# Antibody Fv variants against a Hint domain-containing protein

The target is a Hedgehog/Intein (Hint) domain-containing protein from Alphaproteobacteria, and the sequence used here may be just one domain of it.

Target sequence: MINSKTAIELQGIAALGGSLEVDGSRYTALELQGIAALLWPNAYLKVHNSASKTAMEMQDIASIKPGQVVFA

The binder is an antibody Fv, starting as: VH: QVQLVQSGAEVKKPGSSVKVSCKASGYTFSVDSIHWVRQAPGQGLEWMGEIIPIFDLPDYNQRFKGRVTITADESTSTAYMELSSLRSEDTAVYYCARVNFYTLTGFEIWGQGTLVTVSS VL: DIVMTQTPLSLSVTPGQPASISCRSSQSVLSRGGTNSLHWYLQKPGQSPQLLIYEASRRASGVPDRFSGSGSGTDFTLKISRVEAEDVGVYYCMQFFIRPLTFGQGTKLEIK

Modelled complex:
Amino acid sequence: MINSKTAIELQGIAALGGSLEVDGSRYTALELQGIAALLWPNAYLKVHNSASKTAMEMQDIASIKPGQVVFA
Amino acid sequence: QVQLVQSGAEVKKPGSSVKVSCKASGYTFSVDSIHWVRQAPGQGLEWMGEIIPIFDLPDYNQRFKGRVTITADESTSTAYMELSSLRSEDTAVYYCARVNFYTLTGFEIWGQGTLVTVSS
Amino acid sequence: DIVMTQTPLSLSVTPGQPASISCRSSQSVLSRGGTNSLHWYLQKPGQSPQLLIYEASRRASGVPDRFSGSGSGTDFTLKISRVEAEDVGVYYCMQFFIRPLTFGQGTKLEIK
Repeated sequence: MINSKTAIELQGIAALGGSLEVDGSRYTALELQGIAALLWPNAYLKVHNSASKTAMEMQDIASIKPGQVVFA
Repeated sequence: QVQLVQSGAEVKKPGSSVKVSCKASGYTFSVDSIHWVRQAPGQGLEWMGEIIPIFDLPDYNQRFKGRVTITADESTSTAYMELSSLRSEDTAVYYCARVNFYTLTGFEIWGQGTLVTVSS
Repeated sequence: DIVMTQTPLSLSVTPGQPASISCRSSQSVLSRGGTNSLHWYLQKPGQSPQLLIYEASRRASGVPDRFSGSGSGTDFTLKISRVEAEDVGVYYCMQFFIRPLTFGQGTKLEIK
């Protein structure tokens, strides 16, 4: 689980085709949306500690790349 | 009217570089990924690389082994592709194309192409 | 790299007859969300490529319904139910699943 990278660094990893598992309590919903938007079709974003996000925030994040975001 | 407008044709000598521009007309970069694709005479399409201008994030096809550089200037809504150490086999039409990175529906808009001729 | 293989490479069709073009990928291009990241382009003589079909089966804006796409995973087909003179050109499939993006070799469609 990644907890030491900036959102911009994670966006770069996603844009380069990486899949990510992140500590959701360390990032805003908007930052997580930005990361998800850059996922390639073969990649995923797993958001740990998702209790830090509201149901609406989780819906907004998940809708960016349907089927490619996992909450835990 | 949204379109991509490319710079004009160029004739280059081997060993030199070329820089092709691709200007978005009728809109500004907001959710765009700009890609570069080339086509040698009588041949198919070859992907060269991309940039996501709002994140300033280029990525390249390794077949070009560091000879390609892709940049963007958000203030002018223009992307650039520079190919260095030109060889005769780099003679091709170079296209820019855009995709909306939210939808990923393929290259929805293509530039008109820029012919680059490399001859001694 | 995902290799995209088109067959046939050349096709000569009487106007009004159907045409079918196959595209096979060396790996599945089906996303985790169930979308095939496979697109088709038509390049008419002297023109830039134009998007024809996206996500294997969805027509781009302005594309006539005589064009249809089908398939999933690794095997894809583009069909033209009734070929018209304006359909001449080179057809390319492309995968947008993983970098580098790769195209099929192209299928040249001609009227005989």

The site on the target has a helical part (Ile8, Gln11, Gly12, Ala15, Leu16, Ala37 and Leu38) and two loop stretches, Leu39 to Asn42 and Lys65 to Gln68. Binder residues are labelled VH or VL and numbered sequentially along each chain, without an antibody numbering scheme. Nothing here is measured in a lab: structures and effects alike are computed predictions.

Each mutant is built on the running best and compared with it. At first that is the starting design, which cannot be placed reliably on the target.

Mutant 1. VL R32P replaces a CDR-L1 arginine whose contacts are unknown. Predicted affinity after the replacement is about unchanged. The complex stays ill defined, so I can only say that trading a flexible, charged residue for a rigid ring seems tolerated. The starting design remains the running best.

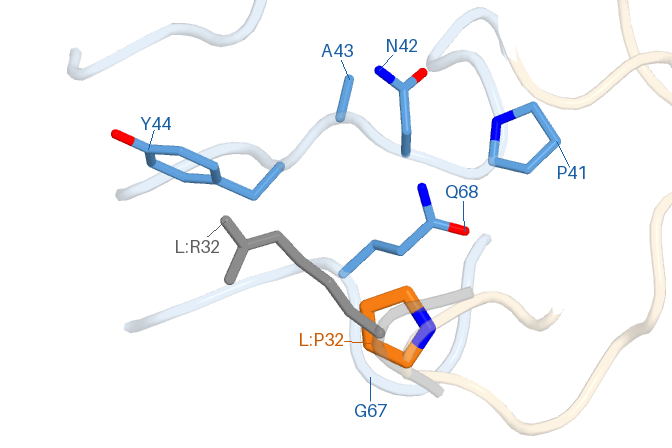
VL R32P, with the old side chain gray, the new one orange, and target residues including Pro41, Tyr44, Gly67 and Gln68 blue. Each close-up shows one of several predicted models, with close polar atoms joined by dashes; only those that persist from model to model count as bonds in the text.

Mutant 2. VL R32Y/G33K/R99I changes two neighbours in CDR-L1 and an arginine in CDR-L3, none with an established partner. As I read the prediction, this is a loss for binding. No dependable contacts emerge, and the cost could lie in losing the glycine or either arginine.

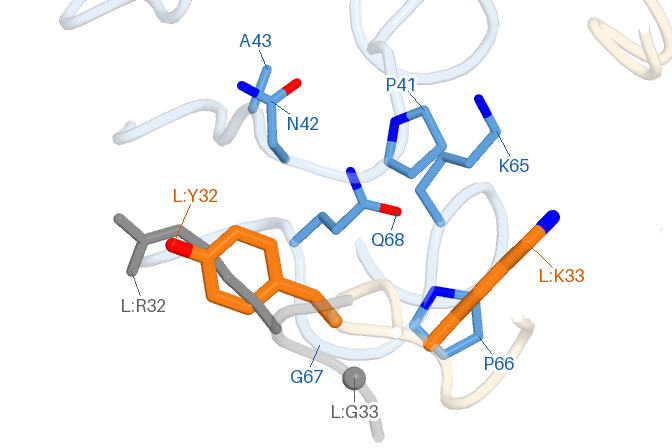
VL R32Y/G33K with target residues Pro41 to Ala43 and Lys65 to Gln68.

Mutant 3. VH F55T puts a small polar side chain in place of a CDR-H2 phenylalanine with no assigned contacts. Assessed against the target, the mutant is predicted to bind less strongly than the running best. Its placement is also uncertain, so the loss of useful hydrophobic surface is only a guess.

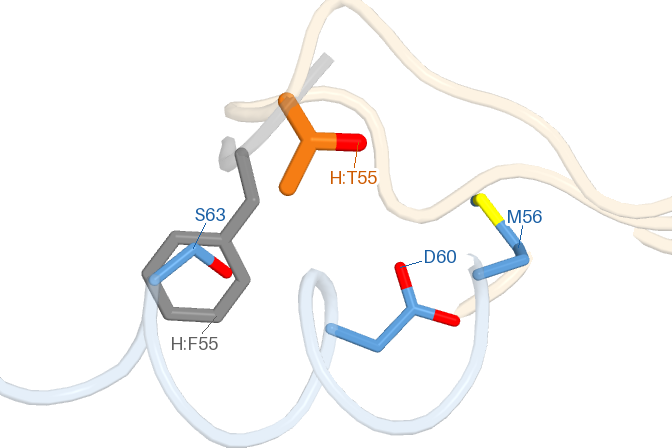
VH F55T, with the old binder laid onto the new pose, beside target Met56, Asp60 and Ser63.

Mutant 4. VH Y102T shortens a CDR-H3 tyrosine whose neighbours on the target are unresolved. The replacement makes the Fv bind worse in the model. Threonine keeps a hydroxyl, which suggests that the ring or its reach matters, but there is no trustworthy geometry to confirm it.

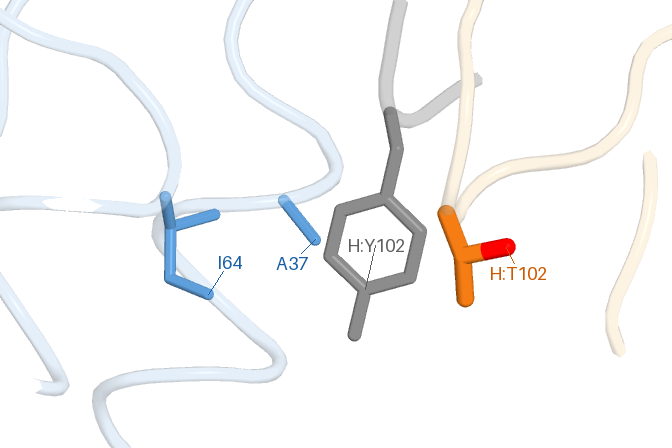
VH Y102T with target Ala37 and Ile64.

Mutant 5. VL F96L exchanges a CDR-L3 phenylalanine, also without known partners, for a smaller aliphatic residue. In terms of predicted binding, the mutant is on par with the running best. VL Leu96 does rest against target Trp40, a reasonable hydrophobic pairing, but that brings no clear gain and the replacement is not kept here.

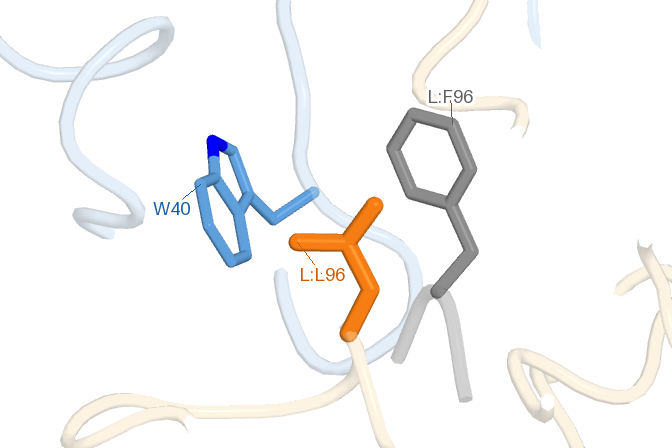
VL F96L with target Trp40.

Mutant 6. VL G33W puts the largest side chain on a CDR-L1 glycine whose surroundings are undetermined. The mutant is expected to engage the target less strongly than the running best. The tryptophan cannot be located with confidence. Since mutant 2 also removes this glycine, I suspect the loop needs its small size or backbone freedom.

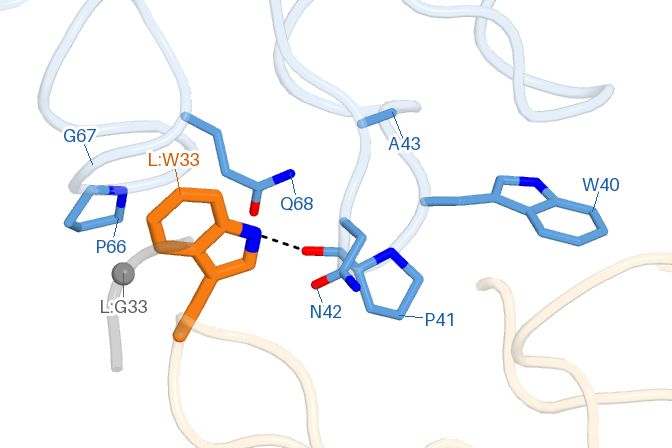
VL G33W with target residues Trp40 to Ala43 and Pro66 to Gln68.

Mutant 7. VH E50R/Y102L/L104Y reverses a charge in CDR-H2 and swaps a tyrosine and a leucine in CDR-H3, all without defined contacts. Computed affinity after these replacements is reduced. The structure is too uncertain to apportion blame, although losing VH Tyr102 is already unfavourable in mutant 4.

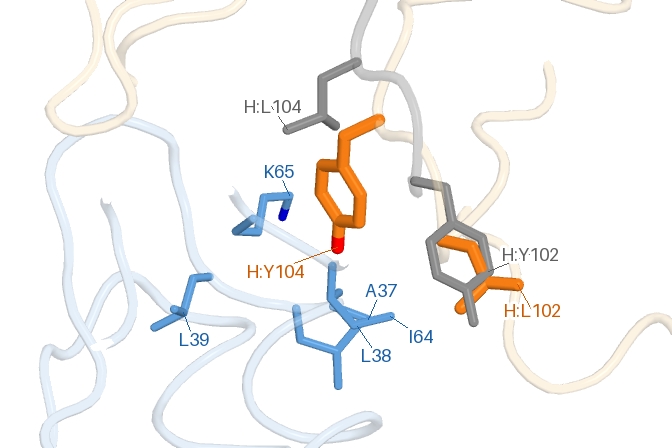
VH Y102L/L104Y with target Ala37, Leu38, Leu39, Ile64 and Lys65.

Mutant 8. VH L104M replaces that same unplaced CDR-H3 leucine with a more flexible side chain. The way I see it, this is a non-event for predicted binding. The docking remains unsettled, but the two residues are similar in size and hydrophobicity, which may be why little changes.

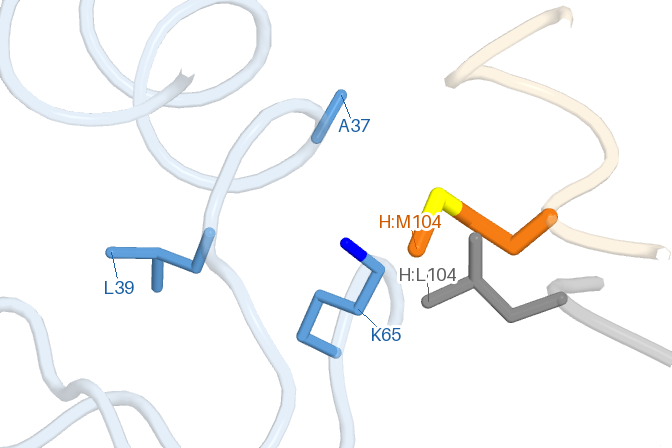
VH L104M with target Ala37, Leu39 and Lys65.

Mutant 9. VH F55Q with VL F97Y/R99W makes a CDR-H2 position polar and adds a hydroxyl and an indole to CDR-L3. The original contacts are unknown. Modelled with the target, the mutant binds less strongly than the running best. No reliable interface explains this, though VH Phe55 and VL Arg99 are each also missing from an earlier losing mutant.

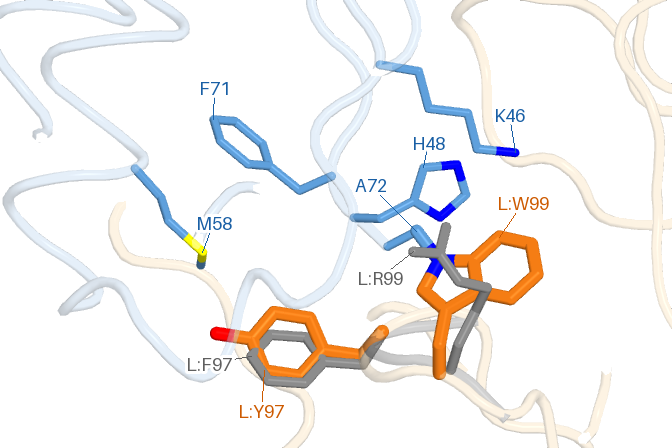
VL F97Y/R99W, with the old binder laid onto the new pose, beside target Lys46, His48, Met58, Phe71 and Ala72.

Mutant 10. VH F101I with VL R32P/F96L combines a smaller CDR-H3 hydrophobe with the replacements from mutants 1 and 5. None of the old residues has a settled partner. Together they make the Fv bind far better in the prediction, and this becomes the running best. The complex is now well defined: VH Ile101 lies against target Leu38, VL Leu96 against Trp40, and VL Pro32 against Tyr44, Gly67 and Gln68. Plausibly the smaller hydrophobes let the loops seat while proline steadies CDR-L1. Neither VL replacement helps alone, but VH F101I is not tested alone, so I cannot separate its effect from cooperation among the three.

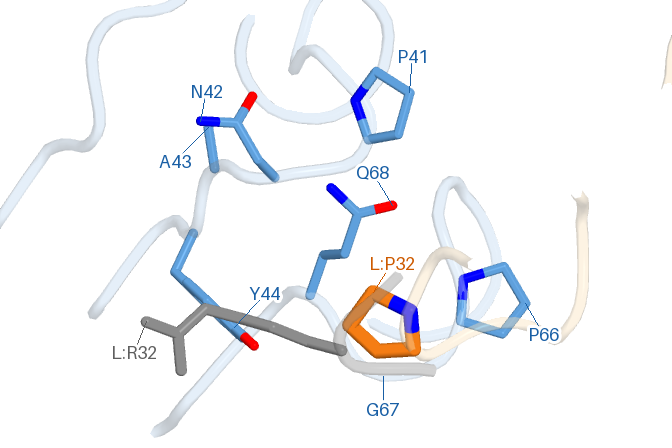
VL R32P with target residues Pro41 to Tyr44 and Pro66 to Gln68.

Mutant 11. VL G33F adds a ring to the glycine whose backbone hydrogen-bonds to the backbone of target Pro66. The mutant is predicted to engage the target far less strongly than the running best. The phenylalanine touches target Gly67 and Gln68, but the hydrogen bond is gone. Glycine probably allows the two backbones to approach closely, which would also fit the losses with tryptophan and, in combination, lysine.

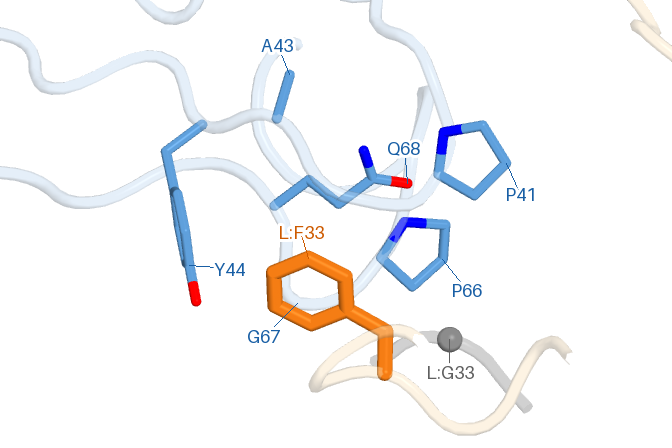
VL G33F with target residues including Pro66, Gly67 and Gln68.

Mutant 12. VH F55L/P58V comes with VL S37L. VH Phe55 sits among target Ile8, Gln11, Gly12, Ala15 and Leu38, whereas VH Pro58 only grazes Leu16 and VL Ser37 just reaches Pro41. Read as a prediction, the combination leaves the binder far inferior to the running best, and it no longer docks convincingly. I suspect the loss of the broadly engaged phenylalanine, in line with mutant 3, but the other two replacements may contribute.

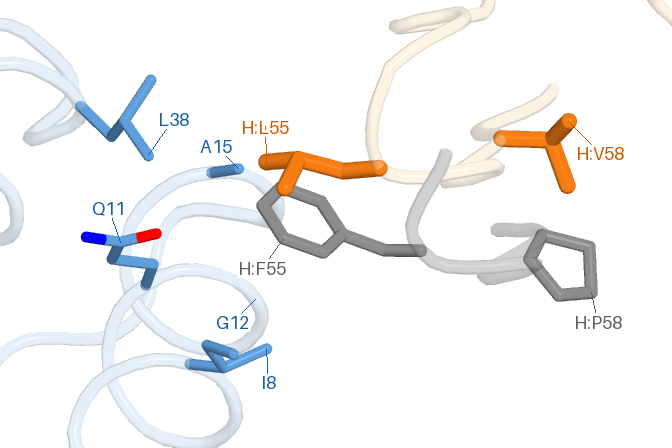
VH F55L/P58V with target Ile8, Gln11, Gly12, Ala15 and Leu38.

Mutant 13. VH D59L/Y102D comes with VL I98V. Beforehand, VH Asp59 brushes target Leu16, VH Tyr102 covers Ala37 and Leu38, and VL Ile98 meets Asn42. Predicted affinity after these replacements is greatly reduced. VH Leu59 now presses on target Leu16, but VH Ile52 loses its own contact there. VH Asp102 has a backbone hydrogen bond to target Lys65 and none of the tyrosine's packing, while VL Val98 still meets Asn42. A carboxylate is a poor cover for a nonpolar patch, so that is my leading explanation, with the rearrangement around Leu16 another possibility.

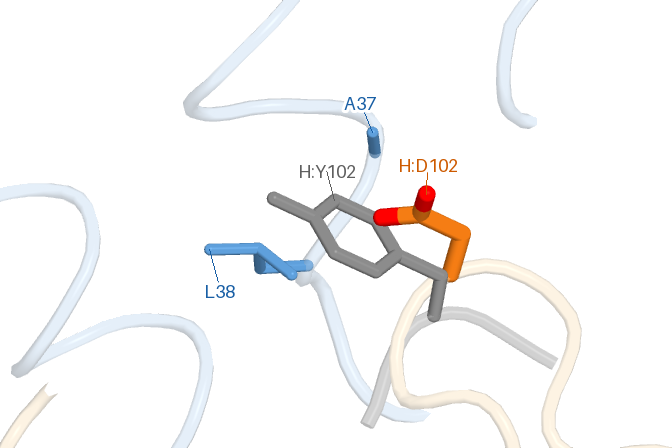
VH Y102D with target Ala37 and Leu38.

Mutant 14. VH P58A replaces the CDR-H2 proline that makes only glancing contact with target Leu16. I read this as a gain for predicted binding, and it joins the running best. Alanine touches Leu16 just as lightly, so the contacts do not explain the gain. Removing proline's constraint may help neighbouring VH Phe55 and Leu57 settle. Valine removes it too in mutant 12, but is bulkier and comes with the loss of VH Phe55.

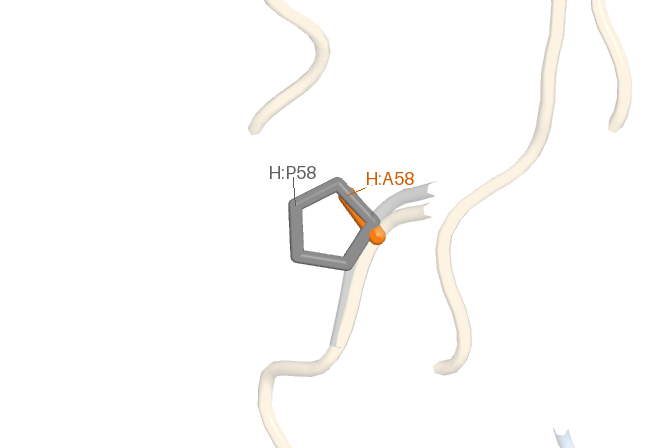
VH P58A, with no target residue close enough to be drawn.

Mutant 15. VL R99K changes the CDR-L3 arginine that hydrogen-bonds to the backbones of target Ala15 and Leu16 and leans on Leu16 and Trp40. Assessed against the target, the mutant is predicted to bind more strongly than the running best, and takes its place. Lysine keeps the bond to Leu16 and the contact with Trp40 but gives up the rest, so added contacts are not the reason. Perhaps its compact amine fits more easily than a broad guanidinium. Isoleucine and tryptophan, both tried in losing combinations, lack such a charged tip.

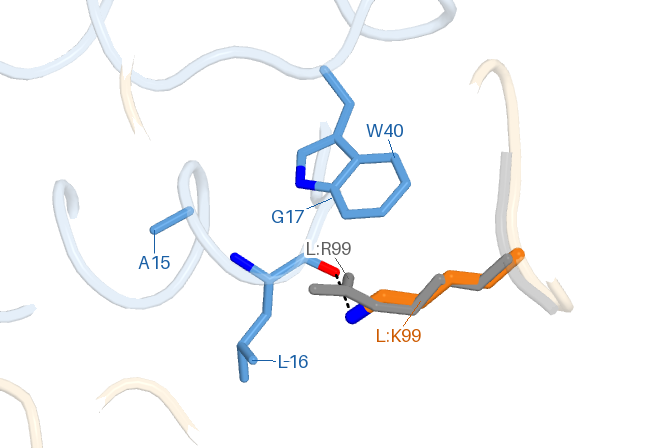
VL R99K with target Ala15, Leu16, Gly17 and Trp40.

Mutant 16. VL S37Y enlarges the CDR-L1 serine at the edge of target Pro41. The replacement makes the Fv bind much the same in the model, so serine stays. Tyrosine does pack against Pro41, as aromatic rings often do with proline, but the cost of accommodating it may offset the added contact.

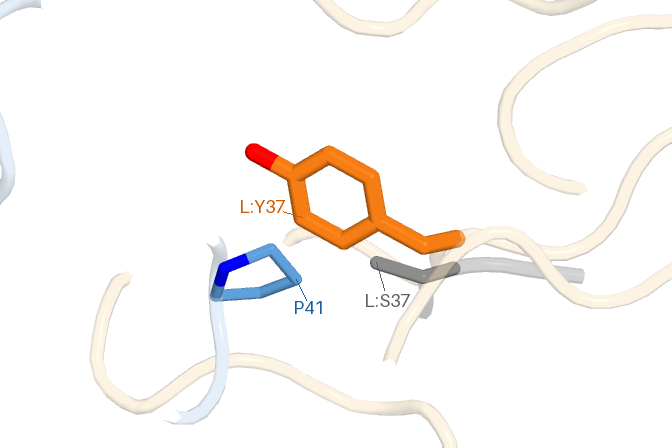
VL S37Y with target Pro41.

Mutant 17. VH F55W/Y102L comes with VL S37L. VH Phe55 spans target Ile8, Gln11, Gly12, Ala15 and Leu38. VH Tyr102 covers Ala37 and Leu38 and has a backbone hydrogen bond to Lys65, and VL Ser37 skims Pro41. In terms of expected binding, the mutant is far inferior to the running best. VH Trp55 hydrogen-bonds to the backbone of target Ile8 but packs only against Gln11 and Gly12. VH Leu102 retains only Leu38, and VL Leu37 rests on Pro41. Thinner coverage of the helices seems the likely cause, since VL position 37 tolerates tyrosine, though no replacement is isolated.

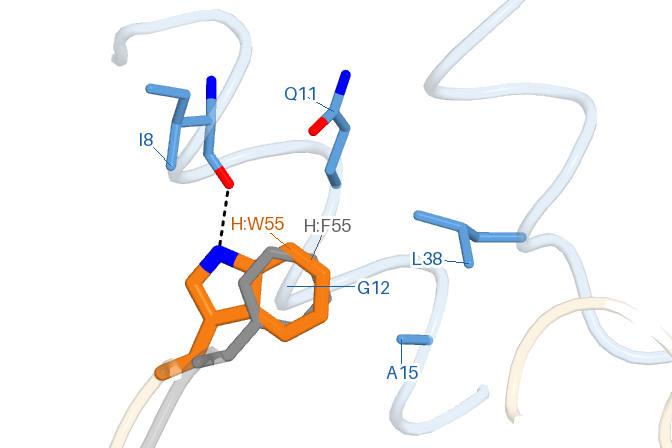
VH F55W with target Ile8, Gln11, Gly12, Ala15 and Leu38.

Mutant 18. VL F97Y adds a hydroxyl to the CDR-L3 ring lying against target Pro41 and Asn42. The mutant is computed to engage the target about as strongly as the running best and is not carried forward. Tyrosine meets the same residues, suggesting that the shared ring does the work.

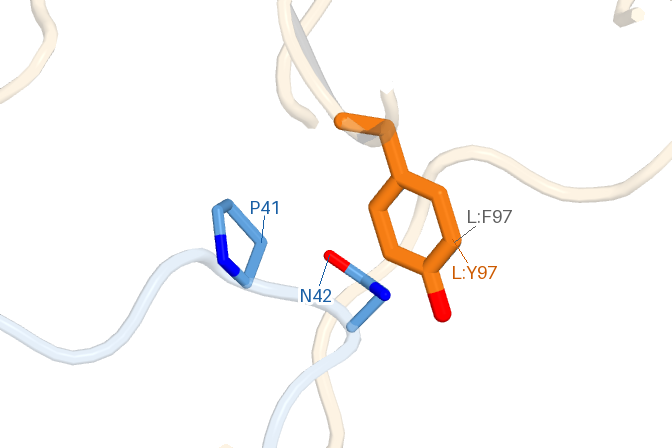
VL F97Y with target Pro41 and Asn42.

The best design overall is mutant 15, carrying VH P58A/F101I and VL R32P/F96L/R99K. It has a confidently modelled interface and is predicted to bind far better than the start.

Final sequence: VH: QVQLVQSGAEVKKPGSSVKVSCKASGYTFSVDSIHWVRQAPGQGLEWMGEIIPIFDLADYNQRFKGRVTITADESTSTAYMELSSLRSEDTAVYYCARVNIYTLTGFEIWGQGTLVTVSS VL: DIVMTQTPLSLSVTPGQPASISCRSSQSVLSPGGTNSLHWYLQKPGQSPQLLIYEASRRASGVPDRFSGSGSGTDFTLKISRVEAEDVGVYYCMQLFIKPLTFGQGTKLEIK

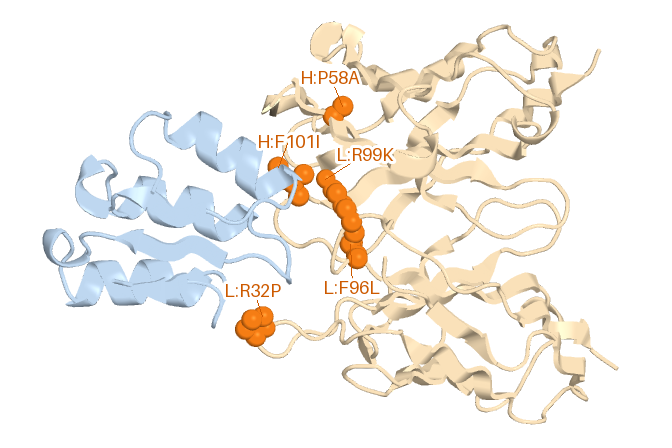
The whole final complex, with the target pale blue, the binder pale orange, and side chains that differ from the start as orange spheres.

On the target's helices, the predictions favour well-fitted hydrophobic cover from VH. They prefer phenylalanine at VH 55, over target Gly12, Ala15 and their neighbours, and tyrosine at VH 102, over Ala37 and Leu38. Every mutant altering either fares worse, although only threonine is tested alone. Aliphatic residues complete the surface, with VH Ile52 and Leu57 on target Leu16 and VH Ile101 on Leu38. Alanine is preferred to proline at VH 58.

On the loops, target Trp40 is met by VH Leu104, VL Leu96 and VL Leu101, and by VL Lys99, which is favoured over arginine and bonds to the backbone of target Leu16. Either phenylalanine or tyrosine serves at VL 97 against target Pro41 and Asn42, flanked by VL Ser31 and Ile98. VL Pro32 and Gly33 fit along target Pro66 to Gln68.

The predictions argue against a bulky side chain at VL 33 and against giving up either VH aromatic. They also offer no reward for extra bulk at VL 37, where a new contact leaves modelled binding about where it was.